The target is an MmpS family membrane protein from Streptomyces, possibly a single domain of it.

Target sequence: MLDTGDDRADKESAVPTAAVTYEVLGEGTADITYRGDGDDDRADTVKNAELPWKKTVDVPLGTAPVISITLGEKGGEASCTLAVRGKHVQRSTASGAYGRSTCTTELSAPEPSAPTEETG

Starting nanobody, numbered sequentially rather than by an antibody scheme: EVQLVESGGGVVQPGGSLRLSCVASRINYRLDAMAWYRQTPGNQRDWLATIISDGFAVYADSVKGRFTVSRDNAKNTVYLQMNSLRPEDTALYYCRDEIGGYWGQGTLVTVSS

In silico complex, binder last:
Amino acid sequence: MLDTGDDRADKESAVPTAAVTYEVLGEGTADITYRGDGDDDRADTVKNAELPWKKTVDVPLGTAPVISITLGEKGGEASCTLAVRGKHVQRSTASGAYGRSTCTTELSAPEPSAPTEETG
Amino acid sequence: EVQLVESGGGVVQPGGSLRLSCVASRINYRLDAMAWYRQTPGNQRDWLATIISDGFAVYADSVKGRFTVSRDNAKNTVYLQMNSLRPEDTALYYCRDEIGGYWGQGTLVTVSS
């Protein structure tokens, strides 16, 4: 069954992906840099993002999702987390003035959570 | 214990280039997210760049286009190539494990005529 695209820019090849949820937990604001829904050489940055903050992207298998947080001069505390297909896989905490922390993981070939139906 | 050891600092003229290295003390240490920072006296450490396991890197605006971070996983080493150096790049440069929070001891870069 062929899909009909809504816009000419939203149709992609059948590259295996995993849904990745980035979260930043804490109070106040932080600068957030994360690998977005493209596979380009750039990250997306949200300056003074209000916390808590959350975004889900589809990440091609074989690449590494990443999120970094940076606190301001007043410091405080905030944590990044990653979830892959809804399963939490990493947390890291930034604290103090200009404190910074990074969460990242590797995405392997799919295997455990939902076997494909193509096995004969 | 893990030790991060920076090297490659020195004195260079404005407009010059320098390459820093950061080596983890154990061969199987995971370098999943490694960062470079610098610090001048009396100031906070400034983040410059982070590189992750598949080579994806992000840069602070102040160094984009002049600095390039890279990695050699077989050697447990990350590099910082610094080009078009300016006097304001004079600082103590650190690498850091941005997941575990471990810092190296730093290597000094002086940009002066």
């Amino acid at each position: 069954m062929l899909d009909t695209g809504d816009d000419r820019a939203d149709k992609e090849s059948a590259v295996p992906t995993a849904a990745v949820t980035y979260e930043v937990l804490g109070e106040g604001t932080a600068d957030i840099t994360y690998r977005g829904d493209g596979d380009d050489d750039r990250a997306d940055t949200v300056k003074n993002a209000e916390l808590p903050w959350k975004k889900t992207v589809d990440v091609p298998l074989g690449t590494a999702p990443v999120i970094s947080i940076t606190l301001g001069e007043k410091g405080g505390e905030a944590s990044c987390t990653l979830a892959v297909r809804g399963k939490h896989v990493q947390r890291s905490t930034a604290s103090g003035a200009y404190g910074r922390s990074t969460c990242t993981t590797e995405l392997s070939a799919p295997e455990p959570s939902a076997p494909t139906e193509e096995t004969g | 214990e893990v030790q991060l050891v920076e090297s490659g600092g020195g004195v260079v003229q404005p407009g010059g280039s320098l390459r820093l290295s950061c080596v983890a003390s154990r061969i199987n240490y995971r370098l999943d997210a490694m960062a470079w920072y610098r610090q001048t006296p009396g100031n906070q450490r400034d983040w410059l760049a982070t590189i992750i396991s598949d080579g994806f890197a992000v840069y602070a605006d102040s160094v984009k286009g002049r600095f390039t971070v890279s990695r050699d996983n077989a050697k447990n080493t990350v590099y910082l190539q610094m080009n078009s150096l300016r006097p304001e790049d004079t600082a103590l440069y650190y690498c850091r494990d941005e997941i575990g929070g471990y810092w190296g001891q730093g290597t000094l870069v002086t940009v002066s005529s």

All structures and effects on binding described here are computed predictions, not measurements.

The first step applies R96W+I99Y to the binder's CDR3. R96 hydrogen-bonds to the backbone of target R100, while I99 only grazes target Q90, S92, T102 and T104. The variant ranks far worse than the starting design, with no reliable binding pose. Losing the hydrogen bond or crowding the loop with aromatic rings could each be responsible.

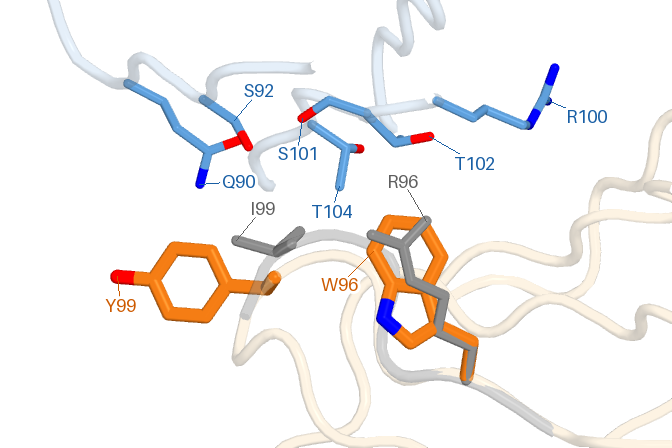
R96W+I99Y overlaid on the earlier pose near target R100, T102 and Q90, with old side chains in gray, new ones in orange and target residues in blue. In every panel, a dashed line is a polar contact in that particular model; the text goes by what most predictions agree on, which may be fewer bonds.

Step 2 is D32Y+F56S. In CDR1, D32 lies near the like-charged target E106; in CDR2, F56 rests against target R35, D41, R42, A43 and V66. This variant is expected to be a much weaker binder, and its placement is uncertain. Any relief of charge repulsion is probably outweighed by the loss of the broad phenyl ring, although the mutations are not tested separately.

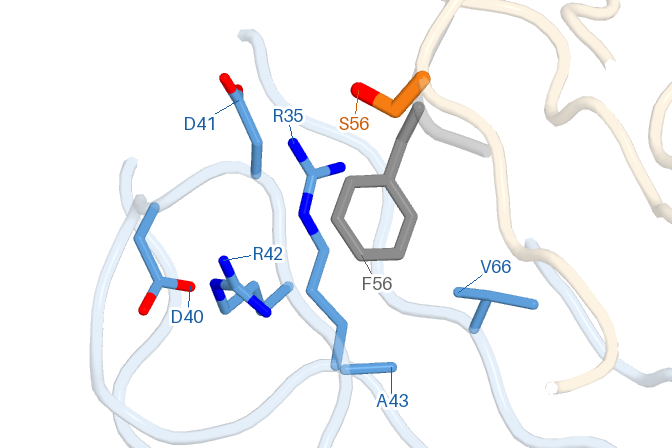
F56S overlaid on the earlier pose beside target R35, D41, R42, A43 and V66.

Step 3 makes I99L alone, at the CDR3 position that brushes target Q90, S92, T102 and T104. It ranks worse. Leucine keeps the light contacts except the one with S92. Isoleucine's branching close to the backbone may better suit an extended conformation beside these target strands.

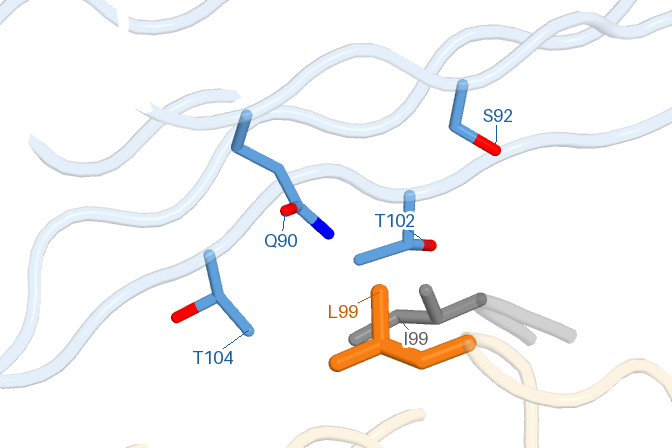
I99L with target Q90, S92, T102 and T104.

In step 4, V58M+G100Y changes a CDR2 valine that just reaches target T33 and A43, and a CDR3 glycine with no persistent target contact. The result is expected to be a stronger binder and becomes the incumbent, the best design so far. M58 packs against target T33, A43 and V66, whereas binder Y100 stays off the target and binder E98 loses a hydrogen bond to target T102. Methionine's longer, flexible chain plausibly fills space that valine leaves open, but an indirect contribution from the tyrosine cannot be excluded.

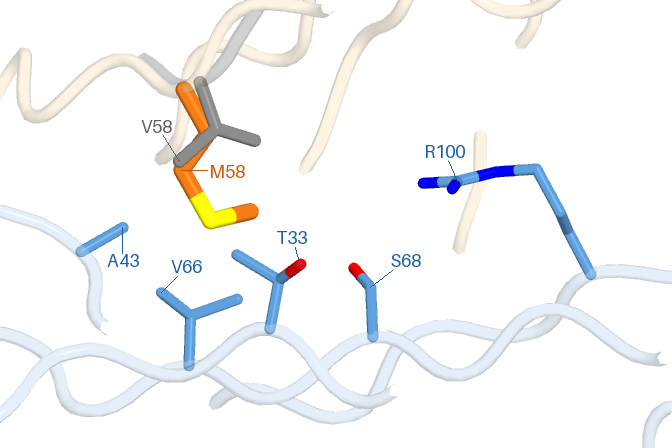
V58M with target T33, A43, V66, S68 and R100.

Step 5, R30Y+D54E, alters charged residues in the incumbent. R30 in CDR1 forms a salt bridge with target E106, and D54 in CDR2 pairs with target R35 and hydrogen-bonds to the backbone of target A64. The ranking is far worse. The pose shifts and Y30 makes no lasting contact, while E54 keeps the R35 bridge but trades the backbone bond for packing on target T63. The lost charge pair and the longer acid may both disturb the fit.

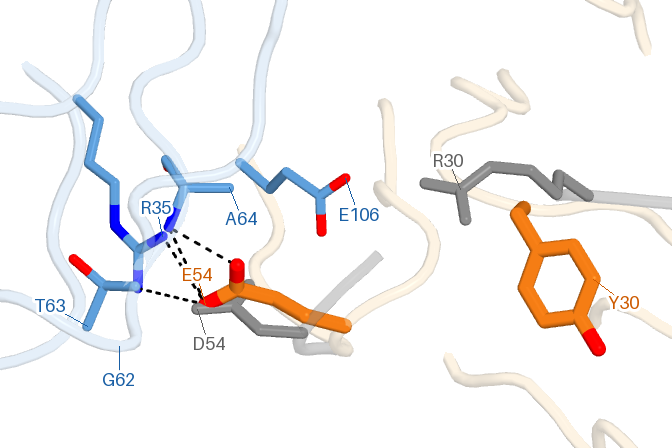
R30Y+D54E with target R35, T63, A64 and E106.

Step 6 trims a CDR2 side chain with I52V, where the incumbent's isoleucine lies against target A64 and V66. This design ranks better and is the new incumbent, carrying V58M+G100Y with it. V52 keeps those contacts and also meets target T104, and binder E98 regains its hydrogen bond to target T102. In this background, the smaller side chain seems to let the binder settle more closely onto the strands.

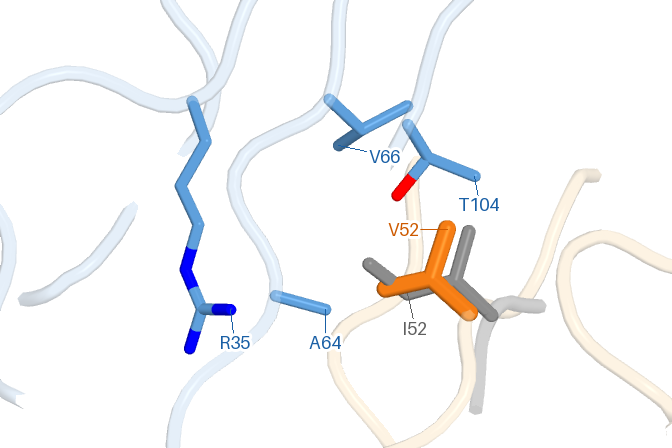
I52V with target R35, A64, V66 and T104.

E98I, in step 7, replaces the CDR3 glutamate that hydrogen-bonds to target T102. A much weaker binder is expected, and no dependable pose emerges. Isoleucine has neither side-chain hydrogen bonding nor negative charge, so it is probably a poor match for a polar site next to target R100.

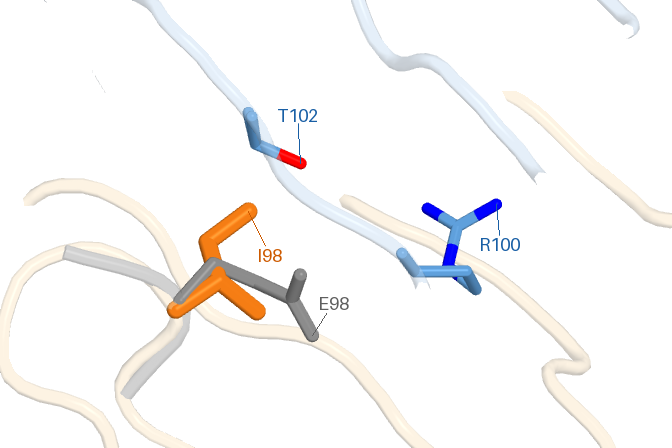
E98I overlaid on the earlier pose near target R100 and T102.

Step 8 combines V52I+A57K in CDR2. V52 sits against target A64, V66 and T104, and A57 has no regular partner. The pair ranks far worse than the incumbent. I52 loses the T104 contact, and K57 only skims target D41 and A43 without forming a salt bridge. Reversing step 6 may explain part of the drop, and the lysine's share is unresolved.

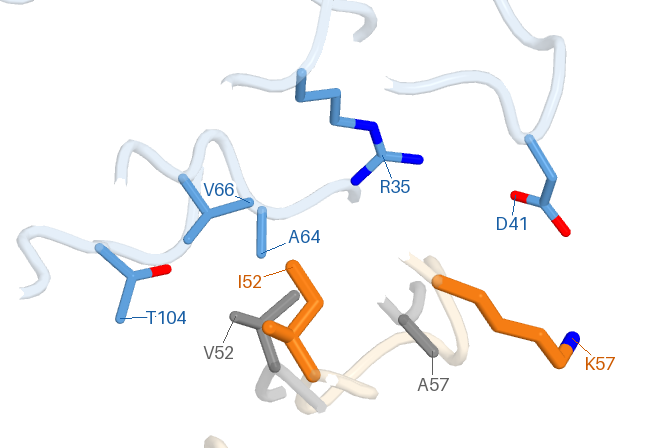
V52I+A57K with target R35, D41, A64, V66 and T104.

Step 9 is V52T, which puts a hydroxyl in place of one methyl of the valine contacting target A64, V66 and T104. The variant is expected to be a weaker binder. T52 retains A64 and V66 but not T104. Binder D54 gains packing and a backbone hydrogen bond at target A64, while binder R30 loses its bridge to target E106. Because threonine and valine are similar in shape, the result suggests that this patch prefers a nonpolar side chain.

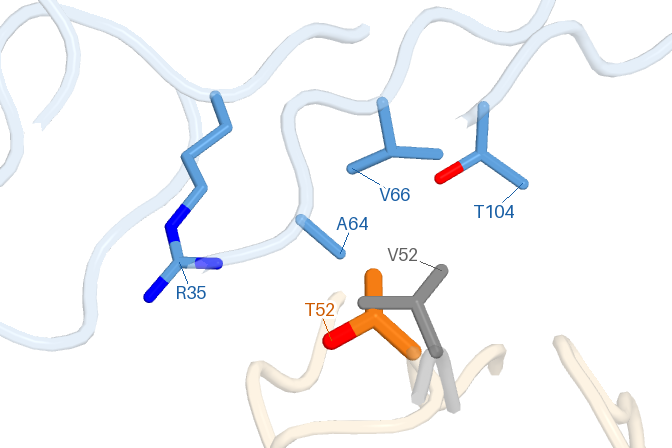
V52T with target R35, A64, V66 and T104.

In step 10, S53N+F56A changes a CDR2 serine in marginal contact with target A64 and E106, together with the phenylalanine covering target R35, D41, R42, A43 and V66. It ranks far worse and cannot be placed with confidence. Alanine would leave most of that surface uncovered, which is the likelier cause, though N53 may contribute.

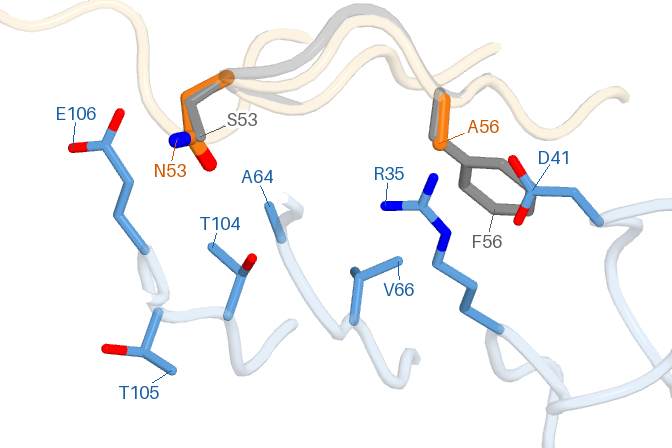
S53N+F56A overlaid on the earlier pose near target R35, D41, A64, V66 and E106.

Step 11 introduces V52N+F56D at neighboring CDR2 positions that share target V66, with the valine also reaching target A64 and T104 and the ring extending to target R35 and D41. The expectation is a far weaker binder, with no settled pose. Both replacements put polar groups where nonpolar packing was, and D56 could also be repelled by target D41.

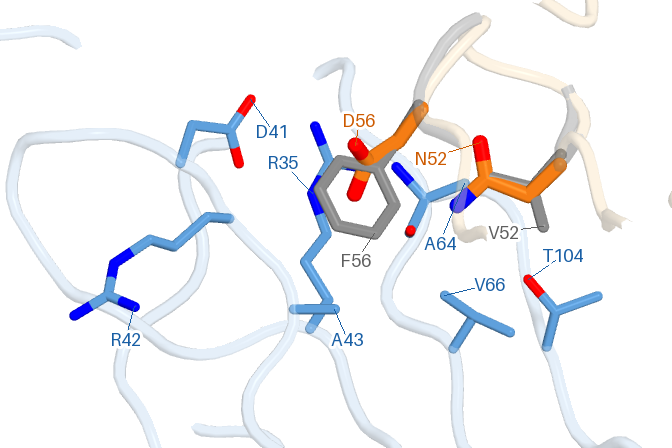
V52N+F56D overlaid on the earlier pose near target R35, D41, A64, V66 and T104.

Step 12 makes N28S in CDR1, where the asparagine has no consistent contact with the target. The variant ranks about the same, and the incumbent is retained. Serine makes no stable contact either, as fits an exchange of small polar residues outside the interface.

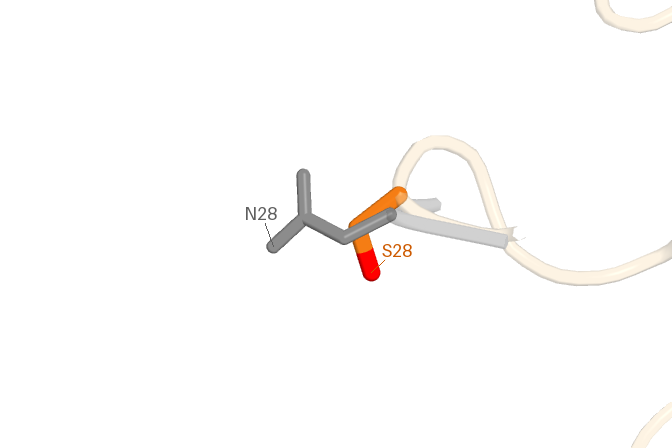
N28S, with no target residue close enough to be drawn.

D32G+F56P follows in step 13. In the incumbent, D32 lightly touches target T104, and F56 still lies over target R35, D41, R42, A43 and V66. The ranking is much worse, and the binding geometry is unresolved. Proline removes the aromatic surface and constrains CDR2, while glycine may loosen CDR1; either could contribute.

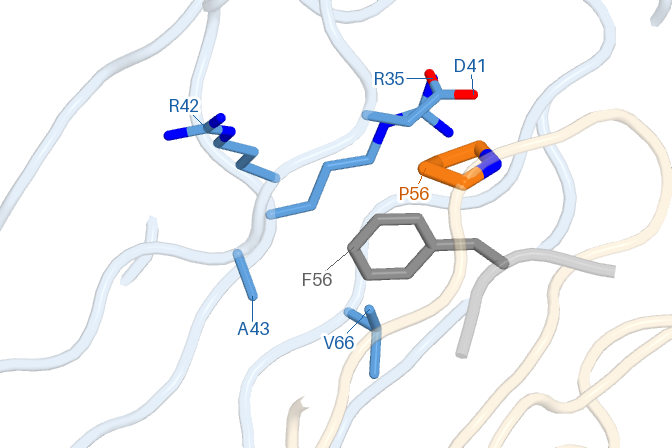
F56P with target R35, D41, R42, A43 and V66.

Step 14, V52T+M58N, changes the valine on target A64, V66 and T104 and the methionine on target T33, A43 and V66. The product is expected to be a much weaker binder and has no convincing pose. V52T alone was less damaging, so the shorter, polar N58 appears to add to the loss, probably by stripping more nonpolar cover from target V66.

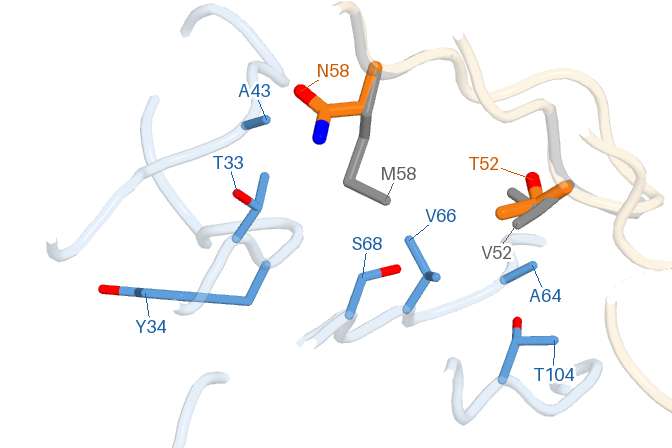
V52T+M58N overlaid on the earlier pose near target T33, A43, A64, V66 and T104.

Step 15 returns to the CDR3 hydrogen bond with target T102 through E98N. It ranks worse, though less severely than E98I. N98 makes only glancing contact with target Q90, T102 and T104, and binder R30 loses its salt bridge to target E106. Polarity alone seems insufficient here, and glutamate's reach or charge probably matters as well.

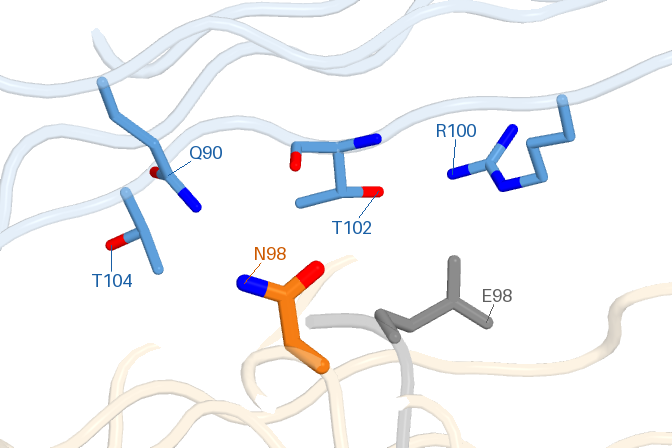
E98N with target Q90, R100, T102 and T104.

In step 16, V52L+F56I keeps both CDR2 positions hydrophobic while reshaping the contacts around target A64, V66 and T104 and around target R35 and A43. A far weaker binder is expected, and the model gives no trustworthy pose. Shape evidently matters too: leucine may fit the valine's space badly, and isoleucine lacks the ring's flat face.

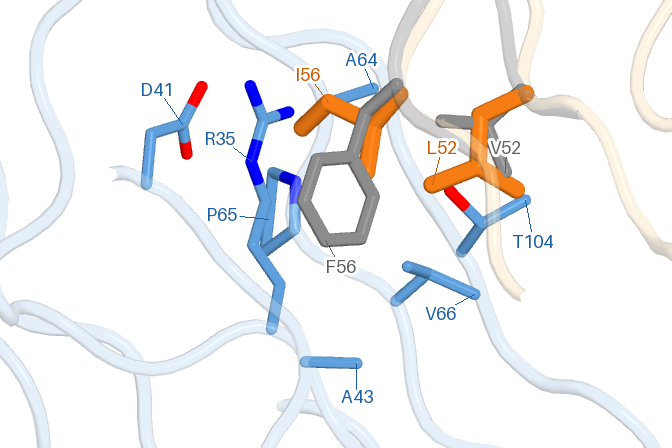
V52L+F56I overlaid on the earlier pose near target R35, A43, A64, V66 and T104.

Step 17 applies V52L+S53F to the valine against target A64, V66 and T104 and the adjacent serine, which grazes target A64 and E106. This combination ranks far worse. L52 no longer meets T104, and F53 finds no steady partner. Binder D54 exchanges packing on target T63 for a hydrogen bond to the backbone of target A64. The added bulk may reposition CDR2 without supplying useful contact.

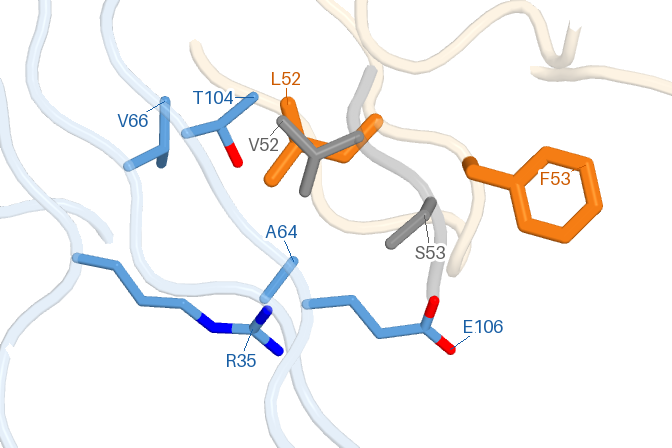
V52L+S53F with target R35, A64, V66, T104 and E106.

Step 18 tests V52F alone on the same patch of target A64, V66 and T104. The variant is expected to be a much weaker binder. F52 keeps V66 and T104 but moves from A64 to target T102. In the binder's framework, Y37 loses its hydrogen bond and packing with target R100, and Q44 loses contact with target Y98. These distant losses suggest that the ring is too large and tilts the binder.

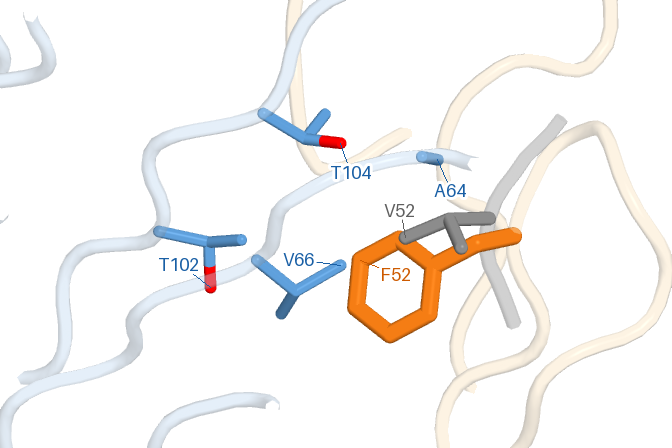
V52F with target A64, V66, T102 and T104.

Step 19 is V52I+D54L. V52 contacts target A64, V66 and T104, while D54 forms a salt bridge with target R35 and leans on target T63. The design ranks better and replaces the incumbent. I52 now keeps all the valine's contacts, and L54 gives up the bridge to pack on target T63 and E106. Binder S53 gains packing and a hydrogen bond with target E106, and binder A33 packs on target T102. In exchange, binder Y37 loses its contacts with target R100, and binder M58 its packing on target T33. Since isoleucine ranked below valine in step 6, D54L is the likelier source of the gain, perhaps by removing an acid near target E106, although it is never tested alone.

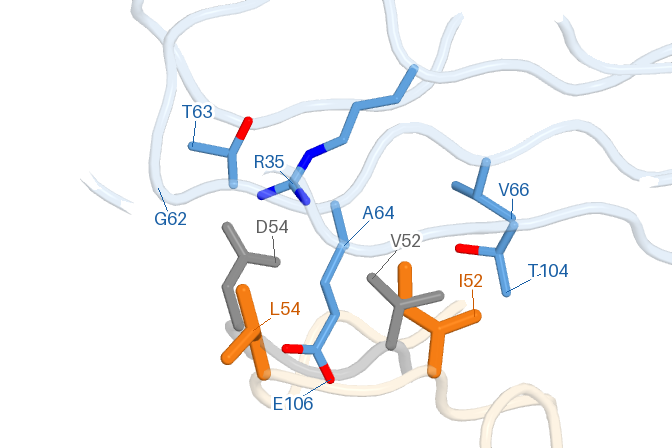
V52I+D54L with target R35, T63, A64, V66, T104 and E106.

The step 19 design is the best overall. It differs from the start by D54L+V58M+G100Y, with position 52 restored to isoleucine. It ranks far better than the starting nanobody, and its interface is predicted with confidence.

Final sequence: EVQLVESGGGVVQPGGSLRLSCVASRINYRLDAMAWYRQTPGNQRDWLATIISLGFAMYADSVKGRFTVSRDNAKNTVYLQMNSLRPEDTALYYCRDEIYGYWGQGTLVTVSS

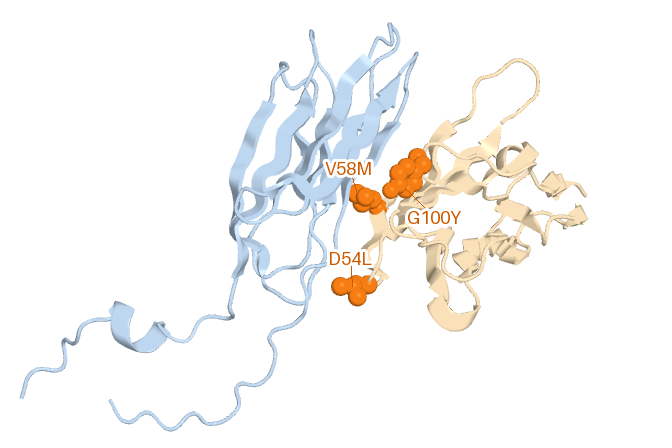
The final complex, with the target in pale blue, the binder in pale orange and side chains that differ from the start as orange spheres.

Against this target, the predictions favor a closely fitted, nonpolar CDR2 around target V66. Binder position 52 is best served by valine or isoleucine, depending on its neighbors, in contact with target A64, V66 and T104. F56 covers the surface from target R35 to A43 and V66, and every variant lacking it ranks far worse, though each also carries another mutation. Leucine at binder position 54 and methionine at 58 belong to improving pairs, and the salt bridge to target R35 is dispensable.

Polar contacts support this packing. The predictions favor binder E98, which in the final design bridges to target R100 and hydrogen-bonds to target T102, including backbone to backbone. Binder R96, T50 and W47 also engage target R100, binder R30 and S53 engage target E106, and binder I99 sits against target Q90 and S92. The changes to avoid are polar or bulky residues at binder position 52, loss of the ring at 56, a short polar residue at 58, and replacement of E98 or I99.